The target is ribosome hibernation promoting factor from Gammaproteobacteria.

Target sequence: MEFQITGQNIKITEALRHTVEEKCSKFEQYFDHINGIHVILKVQKFNQIAEATAKVNGAELHASAQEDDMYAAIDAMVEKMARQLTKYKEKLKQH

Starting nanobody, numbered sequentially along the chain: QVQLVESGGGLVQAGDSLRLSCAASGRILSIIYMAWFRQAPGKEREFVAAIIRISGTAYYADSVRGRFTISKDNAKNTVNLRMNSLKSEDTAIYYCAALTRPVGPYYYRPELYDYWGQGTQVTVSS

The predicted pose of the binder on its target:
Amino acid sequence: MEFQITGQNIKITEALRHTVEEKCSKFEQYFDHINGIHVILKVQKFNQIAEATAKVNGAELHASAQEDDMYAAIDAMVEKMARQLTKYKEKLKQH
Amino acid sequence: QVQLVESGGGLVQAGDSLRLSCAASGRILSIIYMAWFRQAPGKEREFVAAIIRISGTAYYADSVRGRFTISKDNAKNTVNLRMNSLKSEDTAIYYCAALTRPVGPYYYRPELYDYWGQGTQVTVSS
């Protein structure tokens, strides 16, 4: 699995990277065989935005969240991605 | 739910190298950290090294930094500890451990680890 973090208008500190790596470790609990995860952390004016793309066989799944605090944005994004991975796994079982 | 089995321990001389392996089975996708701890007779378990499963980011105790390397093999679900320039102070039972929840900077605390192997003895003679 490929794992990448990119910052836009924000420095990716060691603490921030550590947090993203810990929280995104849970994605494989919801879906086997994730080919890659790319997280983008952005600051736009007063908005803290966390986005993730999970590349799986047959799909790219996207989640995004915006909060006043980057750690909160990461938590919200992770929850959204978990729901999308679960939903996609259930769709595949219908066949 | 997670089972860990260490291997690779043995008797070596000071200055030698040794490679430990830890095989994980069960609910391995729940693992956030794999780590090595060690315990010398009459002492508490002490942190040696940890690795984050998905990224391969590694952390080391100061006493082993530059001498030990932790790495992962996702195909075999194993974590390895390459130990170079061994000293008599490295003599201990080495334990593999797994942690399945975020702990921030506290990955070095043994009481937070959920799963443990049985340990493998490393003895470094002078």
């Amino acid at each position: 699995m490929e794992f990448q973090i990119t910052g836009q208008n924000i420095k990716i500190t060691e603490a921030l990277r550590h947090t993203v790596e810990e929280k995104c470790s849970k994605f494989e609990q919801y879906f086997d065989h994730i080919n890659g995860i790319h997280v983008i952390l952005k600051v736009q004016k007063f908005n803290q935005i966390a986005e993730a793309t999970a590349k799986v066989n047959g799909a790219e799944l996207h989640a995004s969240a915006q909060e006043d605090d980057m750690y909160a944005a990461i938590d919200a994004m992770v929850e959204k991605m978990a729901r999308q991975l679960t939903k996609y796994k259930e769709k595949l079982k219908q066949h | 739910q997670v089972q860990l089995v260490e291997s690779g321990g043995g008797l070596v001389q000071a200055g030698d190298s040794l490679r430990l392996s830890c095989a994980a089975s069960g609910r391995i996708l729940s693992i956030i950290y794999m780590a090595w701890f060690r315990q010398a007779p009459g002492k508490e378990r002490e942190f040696v090294a940890a690795i984050i499963r998905i990224s391969g980011t590694a952390y080391y105790a100061d006493s082993v930094r530059g001498r030990f390397t932790i790495s992962k093999d996702n195909a075999k679900n194993t974590v390895n500890l390459r130990m170079n320039s061994l000293k008599s102070e490295d003599t201990a039972i080495y334990y593999c451990a797994a942690l399945t929840r975020p702990v921030g900077p506290y990955y070095y605390r043994p009481e937070l680890y959920d799963y443990w192997g049985q340990g493998t003895q490393v003895t470094v003679s002078s």

All structures and effects on binding are computed rather than measured.

The first variant carries P102Y in CDR3 of the nanobody, where Pro102 rests against target Glu22 and Lys26. The mutation is predicted to impair binding. No reliable model of the complex emerges, but a bulky aromatic ring may fit poorly against this part of the target helix.

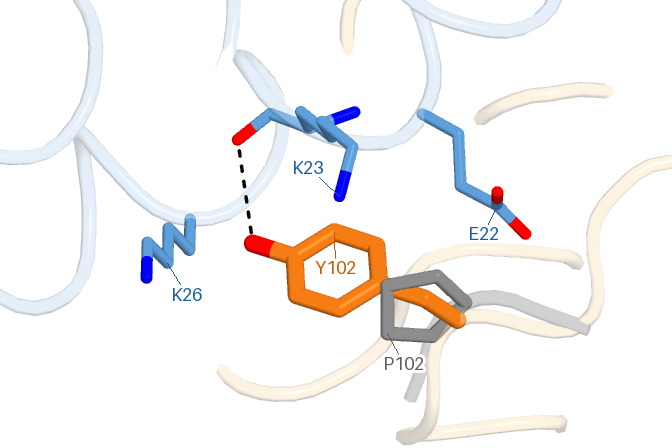
P102Y with the old side chain in gray, the new one in orange, and target Glu22, Lys23 and Lys26 in blue. These views use one predicted model apiece and draw its polar contacts as dashes; some don't hold up in repeat predictions, and the text doesn't count them.

T57I replaces a CDR2 threonine that hydrogen-bonds to target Glu21. The calculation disfavors this variant. Its placement is uncertain, although isoleucine has no hydroxyl and would presumably deprive the carboxylate of a polar partner.

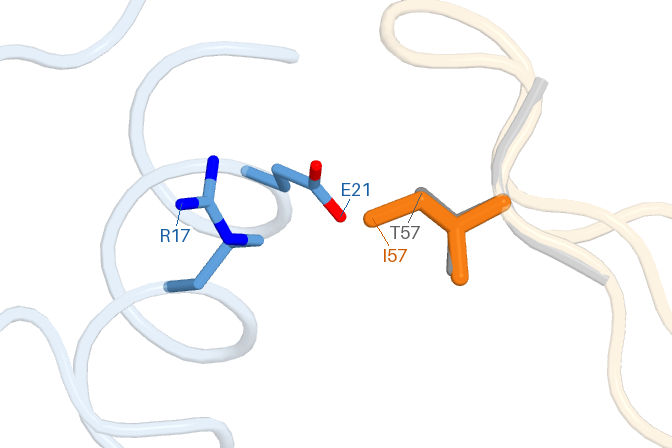
T57I overlaid on the parent pose, with target Arg17 and Glu21.

I32S/Y107F changes Ile32 in CDR1, which contacts target Glu22 and Ser25, and Tyr107 in CDR3, which lies against target His18. The pair is predicted to impair binding and yields no dependable pose. Reduced packing at position 32 is a plausible cause, but it cannot be separated from the loss of the tyrosine hydroxyl.

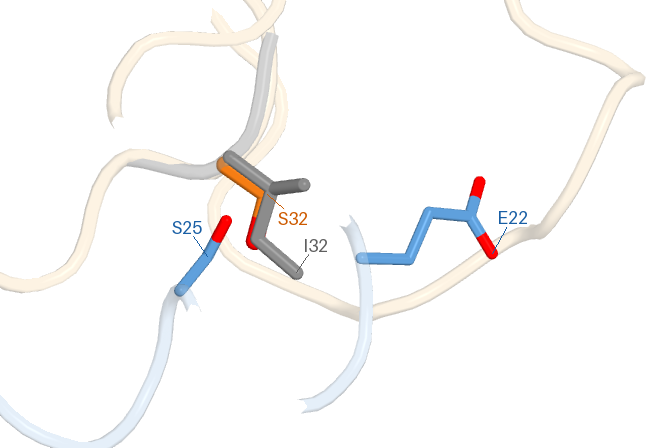
I32S overlaid on the parent pose, with target Glu22 and Ser25.

P102E puts an acidic residue in place of the proline beside target Glu22 and Lys26. It is disfavored by the calculation, and its contacts cannot be assigned. Repulsion from Glu22 may outweigh any attraction to Lys26.

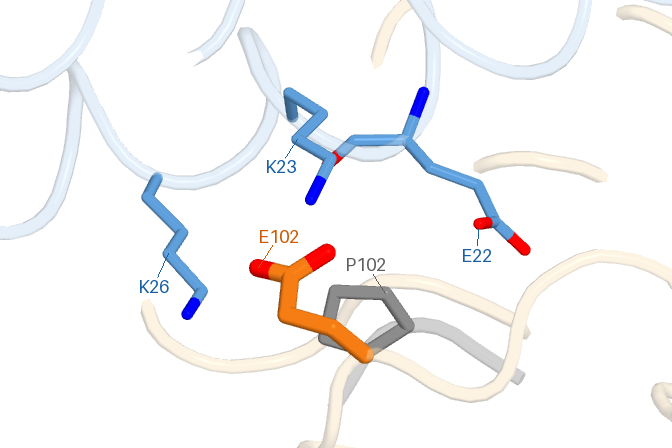
P102E overlaid on the parent pose, with target Glu22, Lys23 and Lys26.

In CDR2, S55D alters a serine that both touches and hydrogen-bonds to target Glu21. Binding is predicted to be impaired. The geometry remains unresolved, but replacing a hydrogen-bond donor with a carboxylate probably brings two negative charges together.

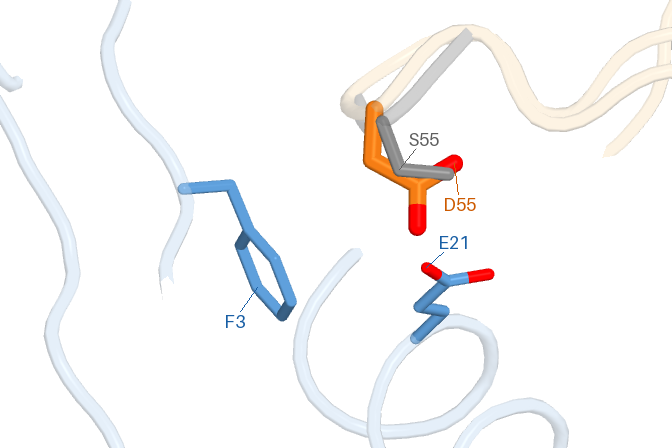
S55D overlaid on the parent pose, with target Phe3 and Glu21.

I52L/I54S changes two CDR2 isoleucines: Ile52 contacts target Glu21, and Ile54 sits among target Met1, Phe3, Cys24 and Ser25. The calculation disfavors the combination and gives no trustworthy pose. Serine would probably cover this largely nonpolar patch poorly, though the altered branching at position 52 may also contribute.

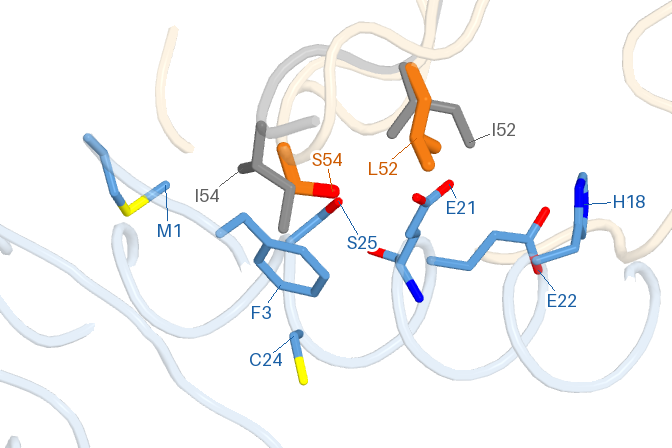
I52L/I54S overlaid on the parent pose, with target residues including Met1, Phe3, Glu21, Cys24 and Ser25.

G104S/Y107F modifies CDR3, where the Gly104 backbone hydrogen-bonds to target His18 and Glu22, and Tyr107 contacts the same histidine. This variant is predicted to impair binding and cannot be placed with confidence. A side chain at position 104 might disturb the close backbone approach, but Y107F, present in two disfavored pairs, could also be responsible.

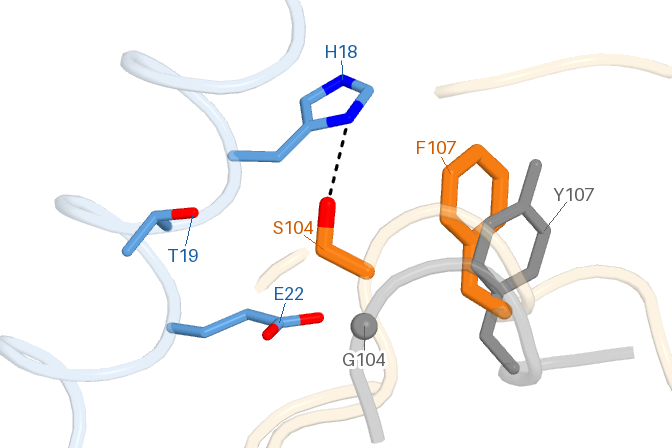
G104S/Y107F with target His18, Thr19 and Glu22.

Y33R replaces a CDR1 tyrosine that hydrogen-bonds to target His18 and Glu22 and also leans on the latter. Predicted binding is essentially unchanged, so the starting design remains the parent sequence. Arg33 keeps the bond to His18 and forms a salt bridge with Glu22, while the backbone of nanobody Gly104 loses its bond to His18. The gain and the loss may cancel.

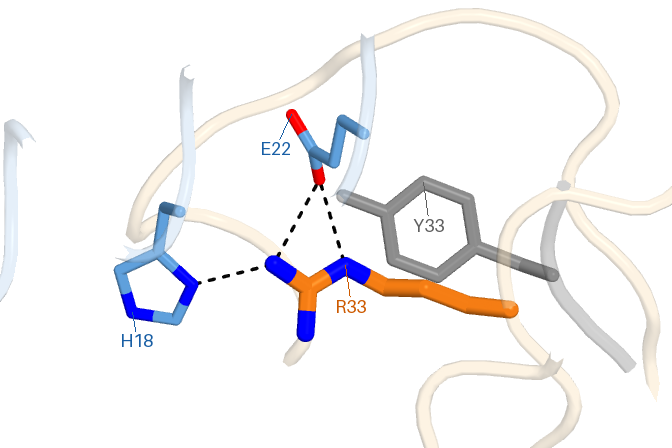
Y33R with target His18 and Glu22.

S55A removes the hydroxyl through which Ser55 bonds to target Glu21. The mutation is predicted to improve binding and enters the parent sequence. Ala55 stays in contact with Glu21 and also meets target Phe3. Taken with S55D, this suggests that a small nonpolar group suits the edge of the hydrophobic patch better than a polar or charged one.

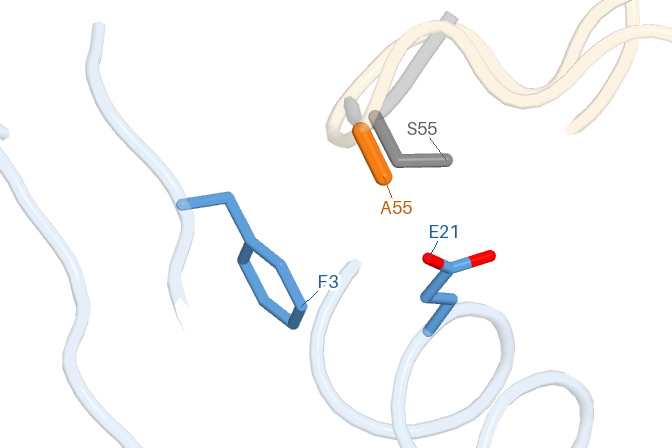
S55A with target Phe3 and Glu21.

L29R changes a CDR1 leucine that lies against target Glu28 and Asp32 in the current parent. The calculation favors this variant, and it is carried forward. Arg29 preserves both contacts and adds a salt bridge to Asp32. Its long aliphatic stem probably substitutes for the leucine while its charged tip complements the acidic surface.

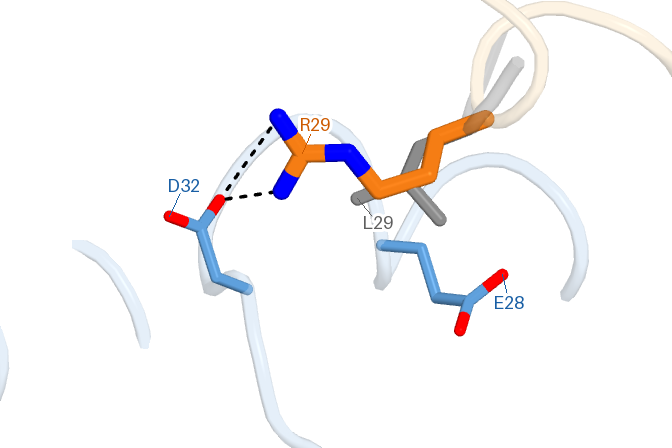
L29R with target Glu28 and Asp32.

R53W exchanges the CDR2 arginine that forms a salt bridge with target Glu28 for a tryptophan. The calculation shows no clear preference, and Arg53 is retained. Trp53 only grazes Glu28, while nanobody Ile54 gains contact with that residue and loses contact with target Cys24. The salt bridge may be worth little, or the repacking may compensate for it.

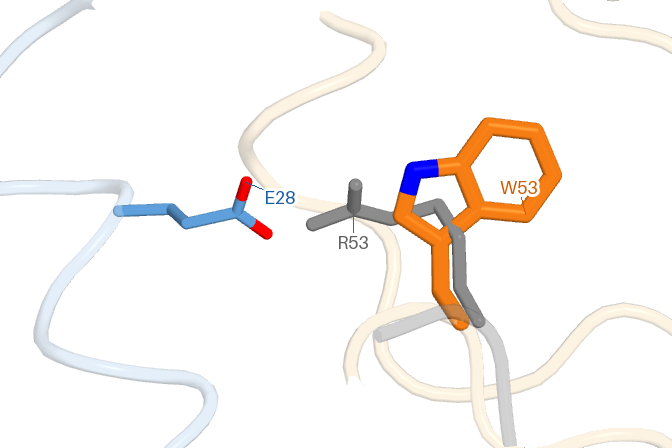
R53W with target Glu28.

T57S/P105Y alters Thr57 in CDR2, a hydrogen-bond partner of target Glu21, and Pro105 in CDR3, which scarcely reaches target His18. Together the mutations are predicted to improve binding, and both join the parent sequence. Ser57 maintains the bond to Glu21, and Tyr105 packs against His18. Elsewhere in the nanobody, Tyr107 gives up its packing on that histidine and Tyr59 gains a hydrogen bond to target Glu14. The new aromatic contact and added bond may explain the gain, although neither mutation is tested alone.

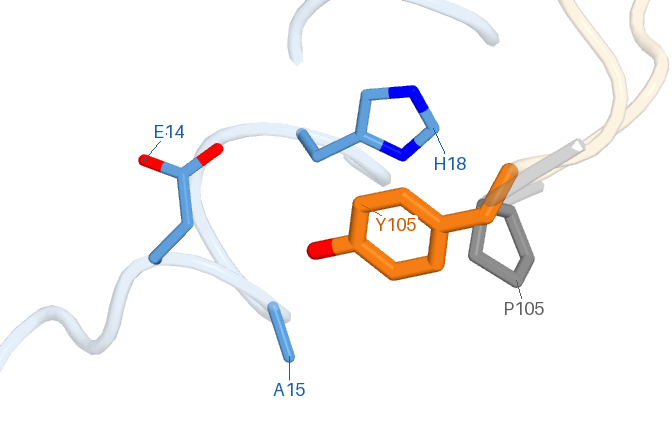
P105Y with target Glu14, Ala15 and His18.

V103T introduces a hydroxyl at a CDR3 valine whose backbone hydrogen-bonds to target Glu22. It is strongly disfavored by the calculation. Thr103 retains the backbone bond, but nanobody Tyr59 loses its bond to target Glu14. These contacts do not readily explain so large an effect.

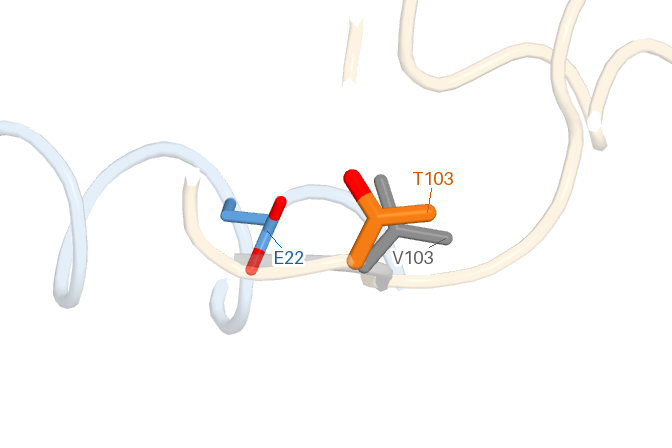
V103T with target Glu22.

Y59S/Y107A shortens two tyrosines: Tyr59 in CDR2 bonds to target Glu14 and rests on target His18, which Tyr107 now only brushes. The pair is predicted to impair binding severely. Neither new residue keeps a stable contact with the target. Tyr59 has more interactions to lose and is the likelier cause, though Tyr107 could help support the CDR3 loop.

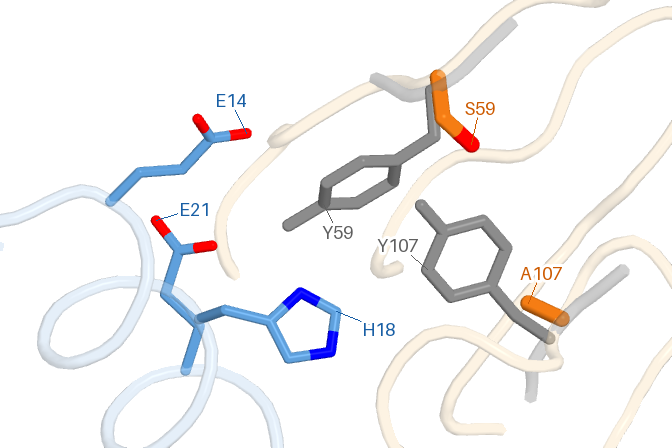
Y59S/Y107A with target Glu14, His18 and Glu21.

I54L shifts the branch point of the side chain that contacts target Met1, Phe3, Cys24 and Ser25. The calculation disfavors the change. Leu54 keeps Met1 and Ser25 and reaches target Glu28, but loses Phe3 and Cys24; the bond from nanobody Tyr59 to target Glu14 also disappears. The patch appears to select for shape as well as hydrophobicity.

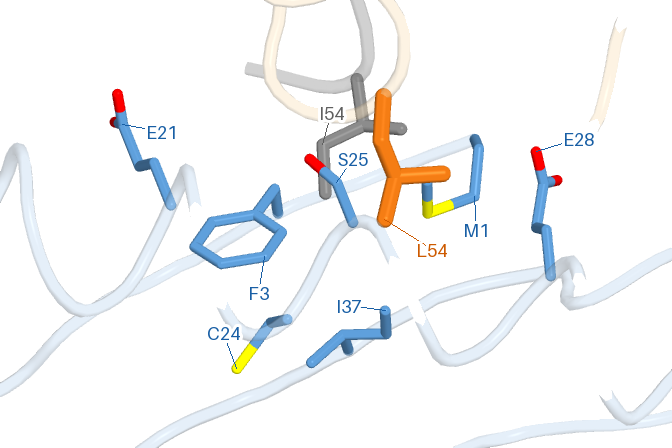
I54L with target residues including Met1, Phe3, Cys24, Ser25 and Glu28.

M34T/P102M combines a mutation at Met34 in CDR1, which has no persistent target contact, with one at Pro102, which contacts target Glu22 in this parent. Predicted binding stays about the same, and neither is kept. Thr34 likewise makes no lasting contact, while Met102 extends across target Glu22, Lys23 and Lys26. Nanobody Ile32 loses its contact with Glu22, possibly offsetting the added packing. A flexible, uncharged chain may be easier to accommodate at position 102 than tyrosine or glutamate, although those were tested in a different parent.

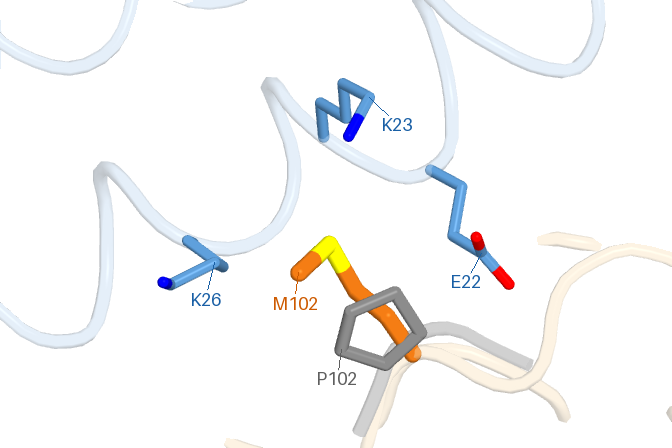
P102M with target Glu22, Lys23 and Lys26.

The best design overall is L29R/S55A/T57S/P105Y. The calculation strongly favors it over the starting nanobody, and its interface is modelled with moderate confidence.

Final sequence: QVQLVESGGGLVQAGDSLRLSCAASGRIRSIIYMAWFRQAPGKEREFVAAIIRIAGSAYYADSVRGRFTISKDNAKNTVNLRMNSLKSEDTAIYYCAALTRPVGYYYYRPELYDYWGQGTQVTVSS

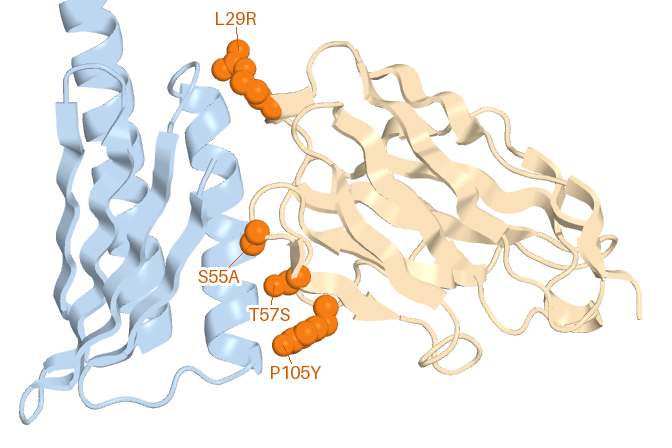
The final complex, with the target in pale blue, the nanobody in pale orange and the side chains of L29R/S55A/T57S/P105Y as orange spheres.

The predictions favor a binder that complements an acidic, largely helical surface and the nonpolar patch beside it. On the patch around target Phe3, they prefer isoleucine at nanobody position 54 and a small nonpolar alanine at 55. Along the acidic surface, they favor arginine at 29 for target Asp32 and a small hydroxyl-bearing residue at 57 for target Glu21. Around target His18, the preferred design places tyrosines at 33, 59 and 105, with Tyr59 also bonding to target Glu14. It retains Val103 and Gly104, whose backbones engage target Glu22, and the packing of Ile32 and Ile52.

The predictions argue against acidic residues at nanobody positions 55 and 102, tyrosine at 102, isoleucine at 57, and shortening Tyr59 and Tyr107 together. A salt bridge does not guarantee a predicted gain, since adding one at 33 or removing one at 53 changes little. Seemingly conservative mutations also call for caution, as I54L is disfavored and V103T strongly so.